Mutations in a minibinder designed against Immunity protein 50

The target was Immunity protein 50 from Pseudomonadota, or possibly one domain of it: MAKDKLDILSHLFNQIGVELVDIVGGDPDGIFLYVEIGEGWISPNIFKDEGDQIRYLDDNETLSDLLWEAWYAESDEGGIKRWSIMEYEIKQGKVDISFRFPDEVNVETISMDRRQTALRARFGDKPVVYPPMPEGAFELKP

The starting minibinder had this sequence: GQLTPDQFRSALDMAMEYVKEYMPDTEESRELIRRLQQFSRQFEKNASDDDLSDEERDEKLEDLQDRFEKLLEEYNLYTPKFYILPVLN

Computed backbone of the complex, before any changes:
Amino acid sequence: MAKDKLDILSHLFNQIGVELVDIVGGDPDGIFLYVEIGEGWISPNIFKDEGDQIRYLDDNETLSDLLWEAWYAESDEGGIKRWSIMEYEIKQGKVDISFRFPDEVNVETISMDRRQTALRARFGDKPVVYPPMPEGAFELKP
Amino acid sequence: GQLTPDQFRSALDMAMEYVKEYMPDTEESRELIRRLQQFSRQFEKNASDDDLSDEERDEKLEDLQDRFEKLLEEYNLYTPKFYILPVLN
């Protein structure tokens, strides 16, 4: 049972990496995915080190679906808690994934401060550049 | 929870419209709109998920409301009054 779960999770995290490379395009070195997640809420945020700056890229439904699948696959056989923060980095041909669980996160901190701390640890003071303000209508219907 | 799904959707729509129509186009506002879009997508996924019980749906909505309020505070928006006033009128 635990062995089958590890195989499933390994496959999912590989698929997440493939999707990240597809989203970013070009050189996968310096890709960093920062995820905060909980019941009914996910915030995946993609960053790419471009040397002098960090580019933010919008997630897509495929990535979010893979993250949800991985998050639920962590459920609860044997009472295992699910992670609430994932940091997924591709650097120098290696994938490094780390997790924090709810009891390891200070609820008094703000999500943006946690993310900025993670970015600073990996990229220092490089500025983050976001895509332009969307011009299209915000899709309001289901 | 405190808000119905329709009230929460209206609050999200008002917040996104405010960012687009009234905030200057800066890196901060570009970041904020992405965060709001993530909330909107998650809300709609939860609302359309037929596998959720009414209790689970309410619980997820309450969590989204709490997270949304914290997000607006991070950006120094007038969270309770801005957020509540549009849906109460």
């Amino acid at each position: 049972m635990a062995k089958d779960k590890l195989d499933i999770l390994s496959h999912l995290f590989n698929q997440i990496g493939v999707e990240l490379v597809d989203i970013v395009g070009g050189d996968p070195d310096g890709i960093f995915l920062y995820v905060e997640i909980g019941e009914g809420w996910i915030s995946p945020n993609i960053f790419k080190d471009e040397g002098d700056q960090i580019r933010y890229l919008d997630d897509n439904e495929t990535l979010s679906d893979l993250l949800w699948e991985a998050w639920y696959a962590e459920s609860d056989e044997g009472g295992i808690k699910r992670w609430s923060i994932m940091e997924y980095e591709i650097k120098q041909g290696k994938v490094d994934i780390s997790f924090r669980f709810p009891d390891e996160v200070n609820v008094e901190t703000i999500s943006m401060d946690r993310r900025q701390t993670a970015l600073r640890a990996r990229f220092g003071d490089k500025p983050v550049v976001y895509p332009p303000m969307p011009e299209g209508a915000f899709e309001l219907k289901p | 929870g405190q808000l119905t799904p329709d009230q929460f959707r209206s609050a999200l729509d008002m917040a996104m419209e405010y960012v687009k129509e009234y905030m200057p186009d800066t890196e901060e506002s570009r970041e904020l709109i992405r965060r709001l879009q993530q909330f909107s997508r998650q809300f709609e996924k939860n609302a359309s998920d037929d596998d959720l019980s009414d209790e689970e749906r309410d619980e997820k909505l309450e969590d989204l409301q709490d997270r949304f309020e914290k997000l607006l505070e991070e950006y120094n928006l007038y969270t309770p009054k801005f957020y509540i006033l549009p849906v109460l009128n």

All structures and effects on binding described here were computed rather than measured, and may be mistaken.

The first mutant, Gln42Lys, was predicted to bind worse than the starting design. Gln42, in the binder's second helix, had hydrogen-bonded to the backbone of target Gly40 and lain against Gly40, Trp41 and Trp68. The lysine mutant could not be placed reliably on the target, so its contacts were unknown, but a neutral amide may suit this aromatic patch better than a charged amine. The starting design remained the template, the best design so far and the basis for the next mutant.

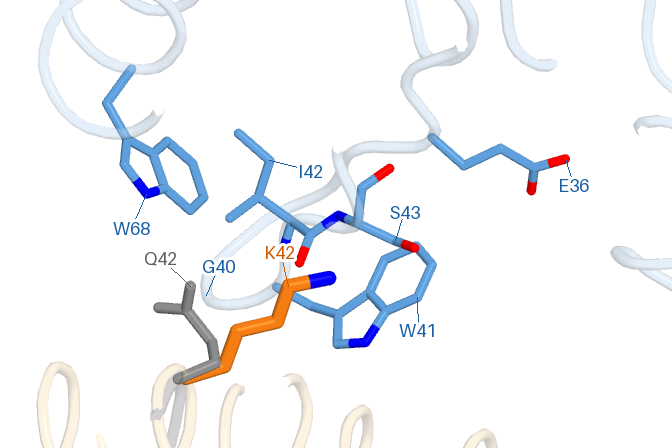
Gln42Lys laid onto the template's pose, with the old side chain in gray, the new one in orange and target residues, including Gly40, Trp41 and Trp68, in blue. The close-ups each come from a single predicted structure, whose polar contacts are dashed; the text counts only contacts that most of the models share.

Gln38Tyr, one helical turn away, also lowered predicted affinity and was discarded. The glutamine had hydrogen-bonded to Ser43, Asn45 and the backbone of Pro44 on a target strand. Again no dependable model of the complex emerged. An amide both donates and accepts hydrogen bonds, and a rigid phenol ring probably could not reproduce its arrangement.

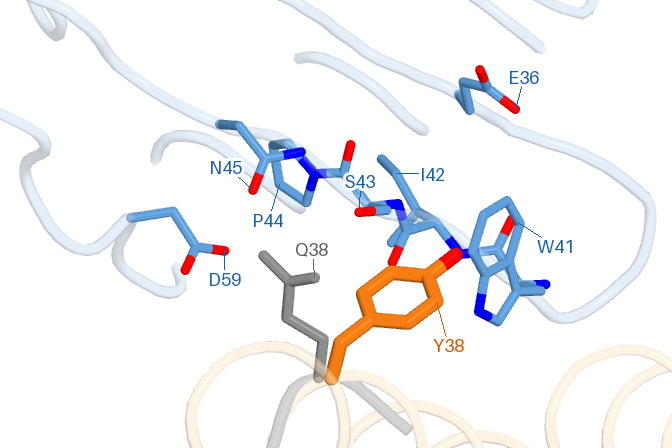
Gln38Tyr laid onto the template's pose beside target Ser43, Pro44 and Asn45.

Val19Ala, in the first helix, was predicted to be harmful and was not kept. The valine had only grazed target Met133, yet the mutant had no convincing bound position. So faint a contact hardly explained the result; the valine may have supported the binder's own fold.

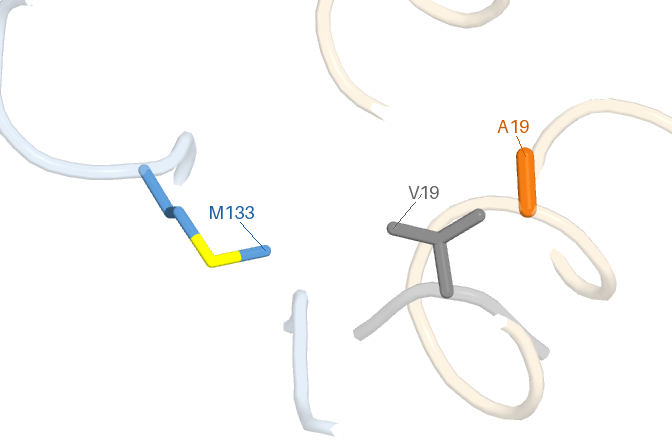
Val19Ala near target Met133.

Met14Phe with Lys20Val gave a better predicted binder, which became the template. Both lay in the first helix, and neither side chain at position 14 touched the target consistently. Lys20 had hydrogen-bonded to the backbone of target Gly136, whereas valine nestled against Pro134, Gly136 and Leu140, and binder Ile33 now reached Leu140 too. A nonpolar group plausibly suited this largely hydrophobic loop at the target's C-terminal end, although neither mutation was tested alone.

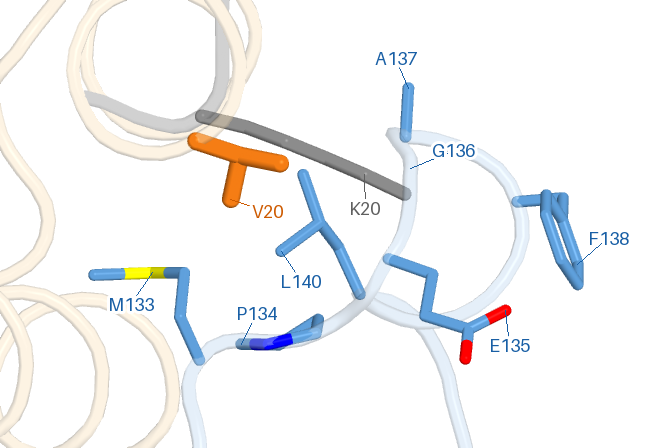
Lys20Val beside the target loop from Met133 to Leu140.

Predicted affinity rose again with Glu27Ser, and this mutation was carried forward. The glutamate, at the start of the second helix, had hydrogen-bonded to the backbone of target Tyr130. Serine merely brushed Val128 and Tyr130, while binder Glu17 gained a contact with target Ala137. The lost bond was evidently dispensable, and a small, uncharged residue may have let the loop settle more comfortably.

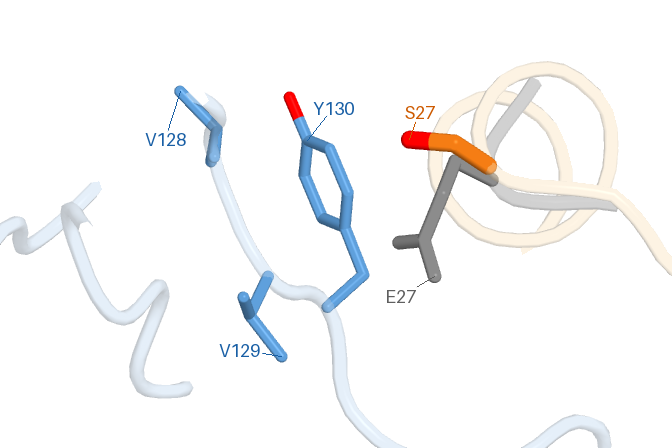
Glu27Ser near target Val128, Val129 and Tyr130.

The double mutant Asp13Arg and Gln42Trp ranked worse, leaving the template unchanged. In the first helix, Arg13 traded the aspartate's salt bridge with target Lys141 for backbone hydrogen bonds to Ala137 and Leu140 and packing against Leu140. Trp42 lay against target Trp41, Ile42 and Trp68, and bonded to the backbone of Ile42 instead of Gly40. However, binder Lys45 lost its salt bridge to target Asp65, and binder Arg34 its packing against target Asp58. The bulky indole may have displaced the second helix, though the arginine could have shared the blame.

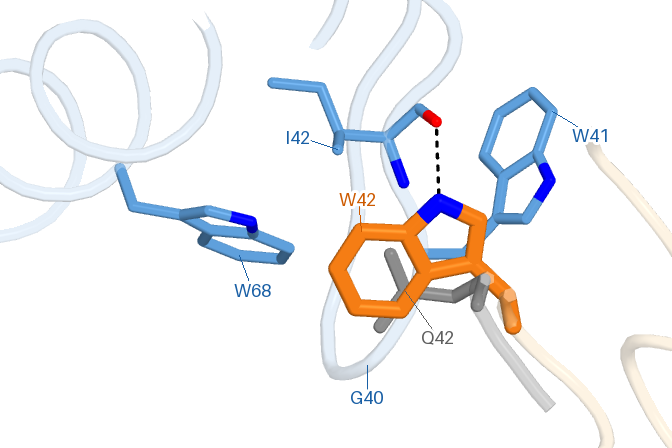
Gln42Trp among target Gly40, Trp41, Ile42 and Trp68.

Ile33Ala with Glu74Thr was a poorer predicted binder and was set aside. From the second helix, Ile33 had covered target Met133, Pro134 and Leu140; alanine reached only Pro134. In the third helix, Thr74 rested on target Ile110 as the glutamate had. Binder residues 27 and 30 gained hydrogen bonds to the target backbone, but Glu17 and Val20 lost contacts with Ala137 and Leu140 in the loop. Reduced hydrophobic packing was the likelier cause, although it was not isolated.

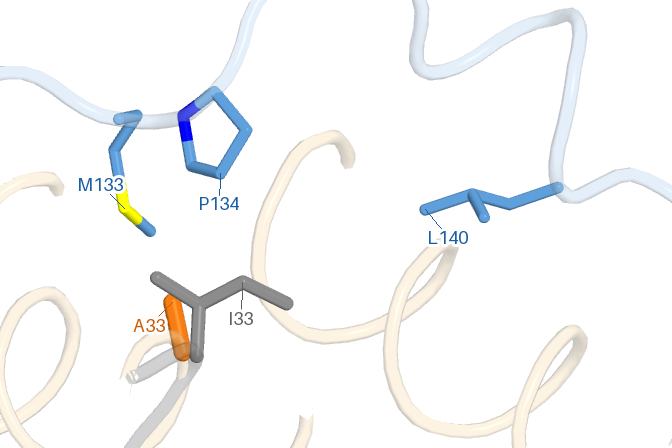
Ile33Ala facing target Met133, Pro134 and Leu140.

Asp13Ala and Arg35Phe together were predicted to be helpful, and both entered the template. Alanine gave up the salt bridge to target Lys141 and made no lasting contact in its place. Arg35, in the second helix, had scarcely reached target Ser111 and Met112, whereas phenylalanine packed against Trp41 and Met112. Placing a ring on these nonpolar side chains, and removing a positive charge near target Arg115, could account for the pair's advantage.

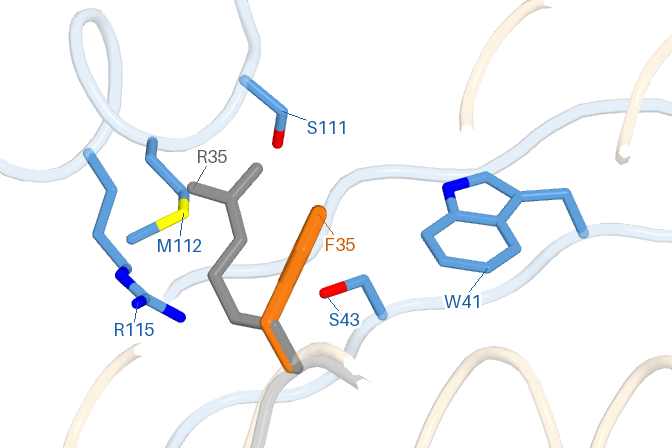
Arg35Phe among target Trp41, Met112 and Arg115.

The triple mutant Asp63Asn, Arg67Lys and Pro86Ala was predicted to bind far better and became the template. In the third helix, Asp63 had made only glancing contact with target Glu39 and Trp41; asparagine hydrogen-bonded to the backbone of Glu39. Lys67 lay on Trp41 as arginine had, and position 86, in the fourth helix, had no stable contact before or after. Elsewhere, binder Gln42 gained a hydrogen bond to target Trp68, Met16 met target Phe138, and Phe35 shifted from target Met112 to Arg115, while binder Val20 and Glu31 lost some packing. Replacing a carboxylate beside Glu39 with a hydrogen-bond donor may have relieved repulsion, and removing a proline may have steadied a helix, but the contributions could not be separated.

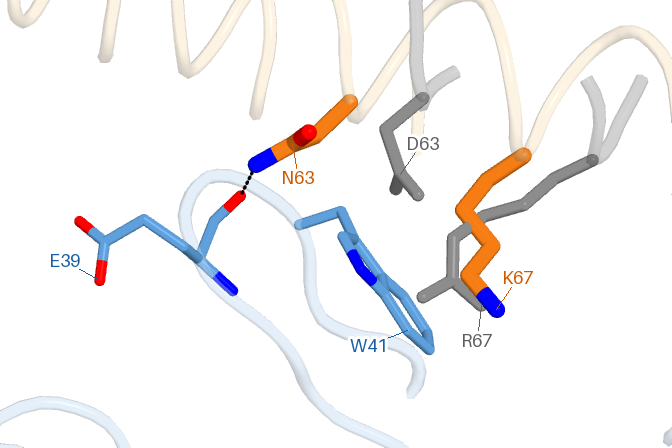
Asp63Asn and Arg67Lys beside target Glu39 and Trp41.

Glu31Gln, Arg34Ile and Asp51Ser in combination left predicted affinity about the same, so the template stood. In the second helix, Gln31 kept the contacts with target Tyr130 and replaced the salt bridge to Arg115 with a hydrogen bond. Ile34 preserved packing on target Tyr56 and Pro131 but lost the arginine's salt bridge to Asp58 and hydrogen bond to the Pro132 backbone. Binder Arg41 took up a bridge to Asp58, perhaps compensating. Position 51, in a binder loop, had no regular contact with the target in either form.

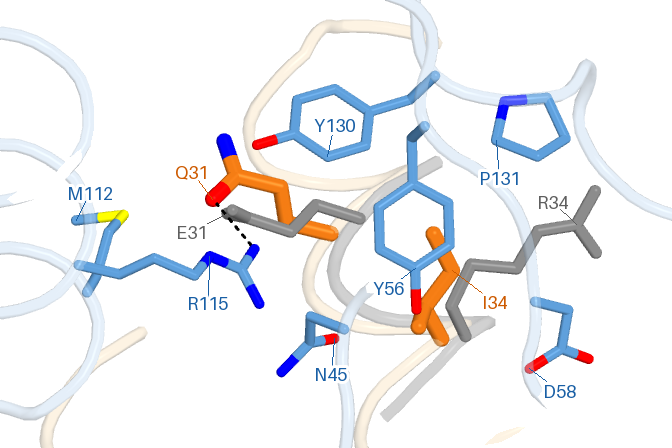
Arg34Ile and Glu31Gln near target Tyr56, Asp58, Arg115, Tyr130 and Pro131.

Predicted affinity fell with Gln38Asn and Lys45Arg, and neither was retained. Asparagine, shorter by a methylene, bonded to the backbone of target Ile42 in place of the network with Ser43, Pro44 and Asn45. Further along the second helix, Arg45 kept the salt bridge to target Asp65 but not the lysine's hydrogen bond to Ser64. Binder Gln42 also lost hold of target Trp68. Taken with the tyrosine mutant, this suggested that position 38 needed glutamine's reach as well as its amide.

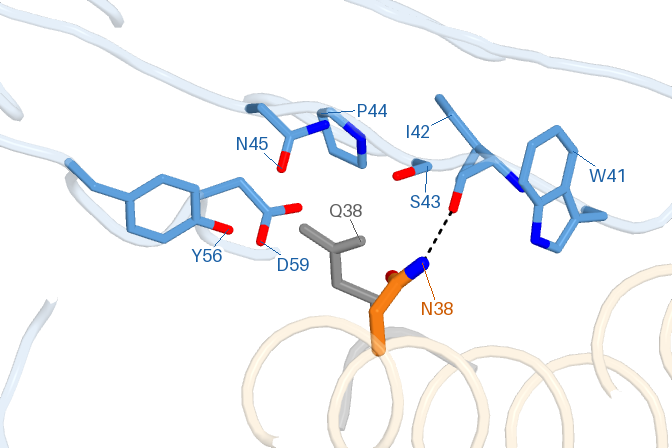
Gln38Asn beside the target strand from Trp41 to Asn45.

The set Ile33Phe, Asn46His and Glu59Arg ranked level with the template and was not adopted. Phe33 packed on target Met133 and Pro134 but missed Phe138, which isoleucine had touched. His46, in the second helix, kept the hydrogen bond to the target Gly40 backbone and added packing there. In the third helix, Arg59 formed a salt bridge with target Glu39, which the glutamate had hardly approached. These gains may have been offset as binder Gln42 parted from target Trp68.

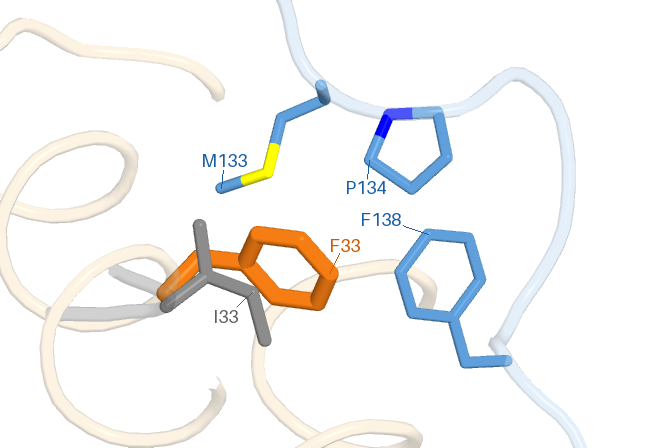
Ile33Phe facing target Met133, Pro134 and Phe138.

Combining Glu31Gln, Ile33Phe and Arg34Ile was predicted to be harmless but no improvement, and the template was kept. Gln31 hydrogen-bonded to target Arg115 and packed on Met112 and Tyr130, while Phe33 reached Leu140 instead of Phe138. Ile34 lay against target Tyr56, Tyr130 and Pro131. The salt bridges from both positions 31 and 34 were gone, so this part of the interface appeared to tolerate neutral residues that maintained its packing.

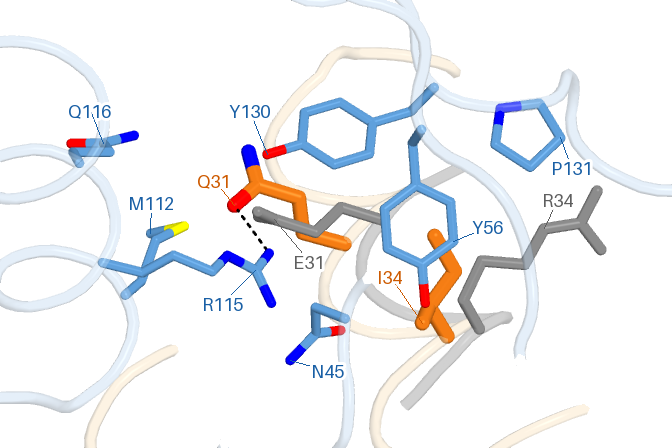
Arg34Ile and Glu31Gln near target Tyr56, Met112, Arg115, Tyr130 and Pro131.

Glu21Asp with Arg30Glu was a far poorer predicted binder and was dropped. Shortening residue 21 in the first helix removed only marginal contacts with target Gly136 and Ala137. Arg30, in the second helix, had hydrogen-bonded to the backbone of target Tyr130 and lain along Tyr130 and Pro132; glutamate kept only the packing on Tyr130. Binder Glu31 also lost its contacts with that tyrosine, and Ile33 its contact with target Pro134. A carboxylate cannot donate a hydrogen bond as arginine does, so the charge reversal probably unsettled the loop, although it was not tested alone.

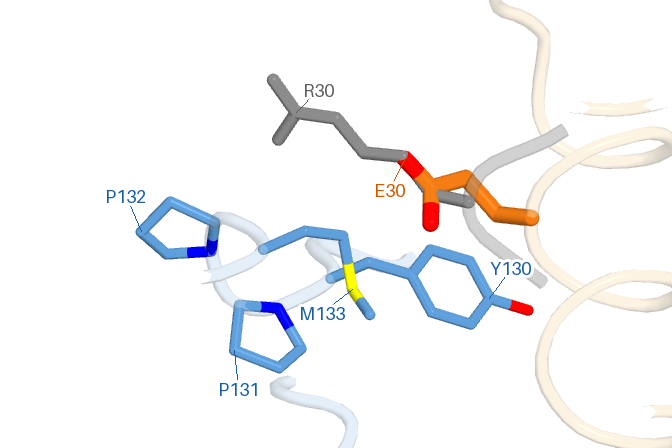
Arg30Glu beside target Tyr130, Pro131, Pro132 and Met133.

Arg34Ile on its own made little difference to predicted affinity and was not carried forward. Isoleucine again packed on target Tyr56, Tyr130 and Pro131, without the arginine's bonds to Asp58 and Pro132. Exposed salt bridges often contribute little because water competes for both partners, and nonpolar contact seemed sufficient here.

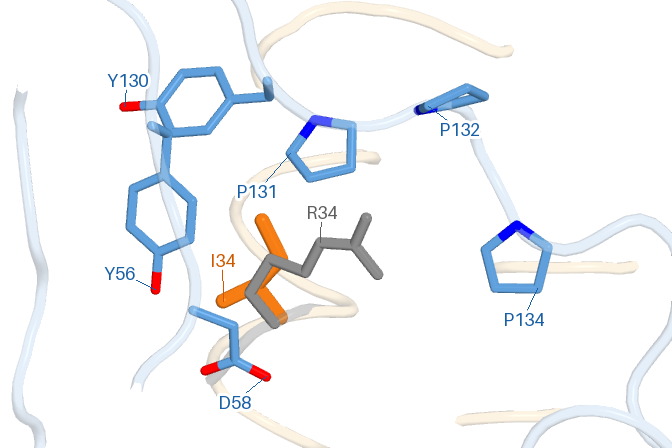
Arg34Ile among target Tyr56, Asp58, Tyr130, Pro131 and Pro132.

Ile33Phe alone ranked about the same as the template, which stayed in place. The ring retained the contacts with target Met133 and Pro134 and gave up Phe138. Either large hydrophobic residue apparently covered this surface adequately, with no reward for the extra bulk.

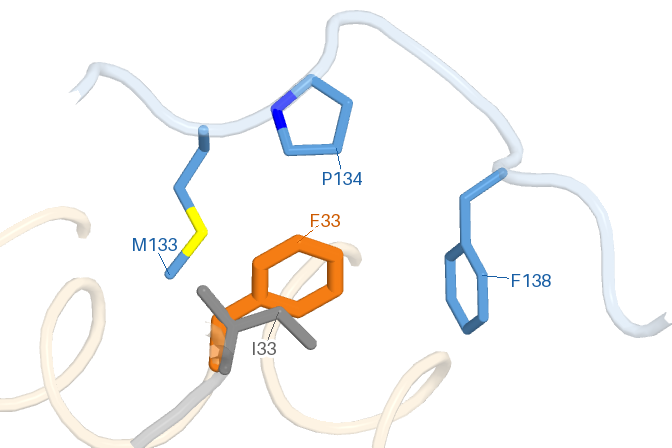
Ile33Phe next to target Met133, Pro134 and Phe138.

The mutant carrying Glu17Asp, Gln38Met and Asn46Ser was predicted to bind worse and was rejected. Asp17 exchanged packing on target Ala137 for a hydrogen bond to the Phe138 backbone. Met38 only rested on target Pro44, without glutamine's hydrogen bonds, and Ser46 no longer reached the Gly40 backbone. Binder Gln42 moved from target Trp68 to Ile42. The loss of polar contacts along the second helix offered a likely explanation, consistent with the other replacements of Gln38.

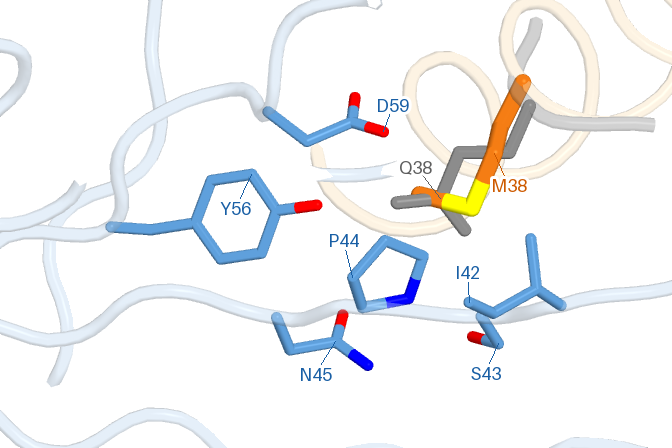
Gln38Met beside target Ser43, Pro44 and Asn45.

Ser27Met with Asn63Lys sharply lowered predicted affinity, and the template was retained. Methionine packed on target Tyr130, which serine had only skimmed. Lysine lay against target Glu39 without forming a salt bridge, and the asparagine's backbone hydrogen bond disappeared, as did that from binder Glu74 to target Ser111. Either mutation could have been responsible: a long residue at 27 had fared worse before, and a positive charge at 63 may have been no substitute for a well-placed amide.

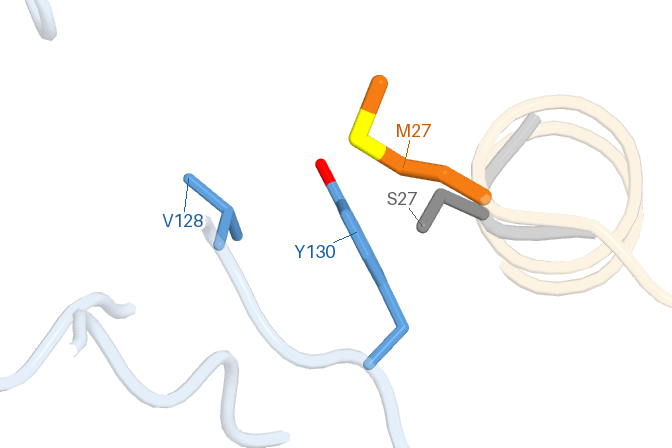
Ser27Met near target Val128 and Tyr130.

The best design overall was therefore the template carrying Asp13Ala, Met14Phe, Lys20Val, Glu27Ser, Arg35Phe, Asp63Asn, Arg67Lys and Pro86Ala. It was predicted to bind far better than the starting design, with a confidently modelled interface.

Its sequence was: GQLTPDQFRSALAFAMEYVVEYMPDTSESRELIRFLQQFSRQFEKNASDDDLSDEERDEKLENLQDKFEKLLEEYNLYTPKFYILAVLN

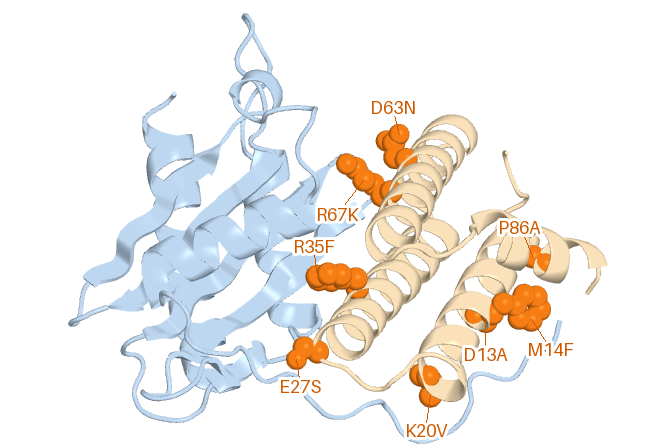
The final complex, with the target in pale blue, the binder in pale orange and side chains that differ from the start as orange spheres.

The predictions favored a binder whose second helix presented neutral amides to the target's strands and nearby Trp68: Gln38 for Ser43, Pro44 and Asn45, and Gln42 for the tryptophan. Every mutant that replaced either ranked worse. Around them lay Phe35 against target Asn45 and Arg115, and Arg41, Lys45 and Lys60 paired with target Asp59, Asp65 and Glu39. From the third helix, the favored design offered Asn63 to the Glu39 backbone and Leu64 and Lys67 to Trp41.

Along the target's C-terminal loop, the predictions favored valines at binder positions 19 and 20, isoleucine or phenylalanine at 33, a small serine at 27 and arginine at 30. Positions 31 and 34 could forgo their charges provided they still packed. The changes to avoid were alanine at 19 and, on the evidence of combined mutations, alanine at 33, an acid at 30, and long side chains at 27 and 63. Added contacts or a new salt bridge did not by themselves ensure a better predicted binder.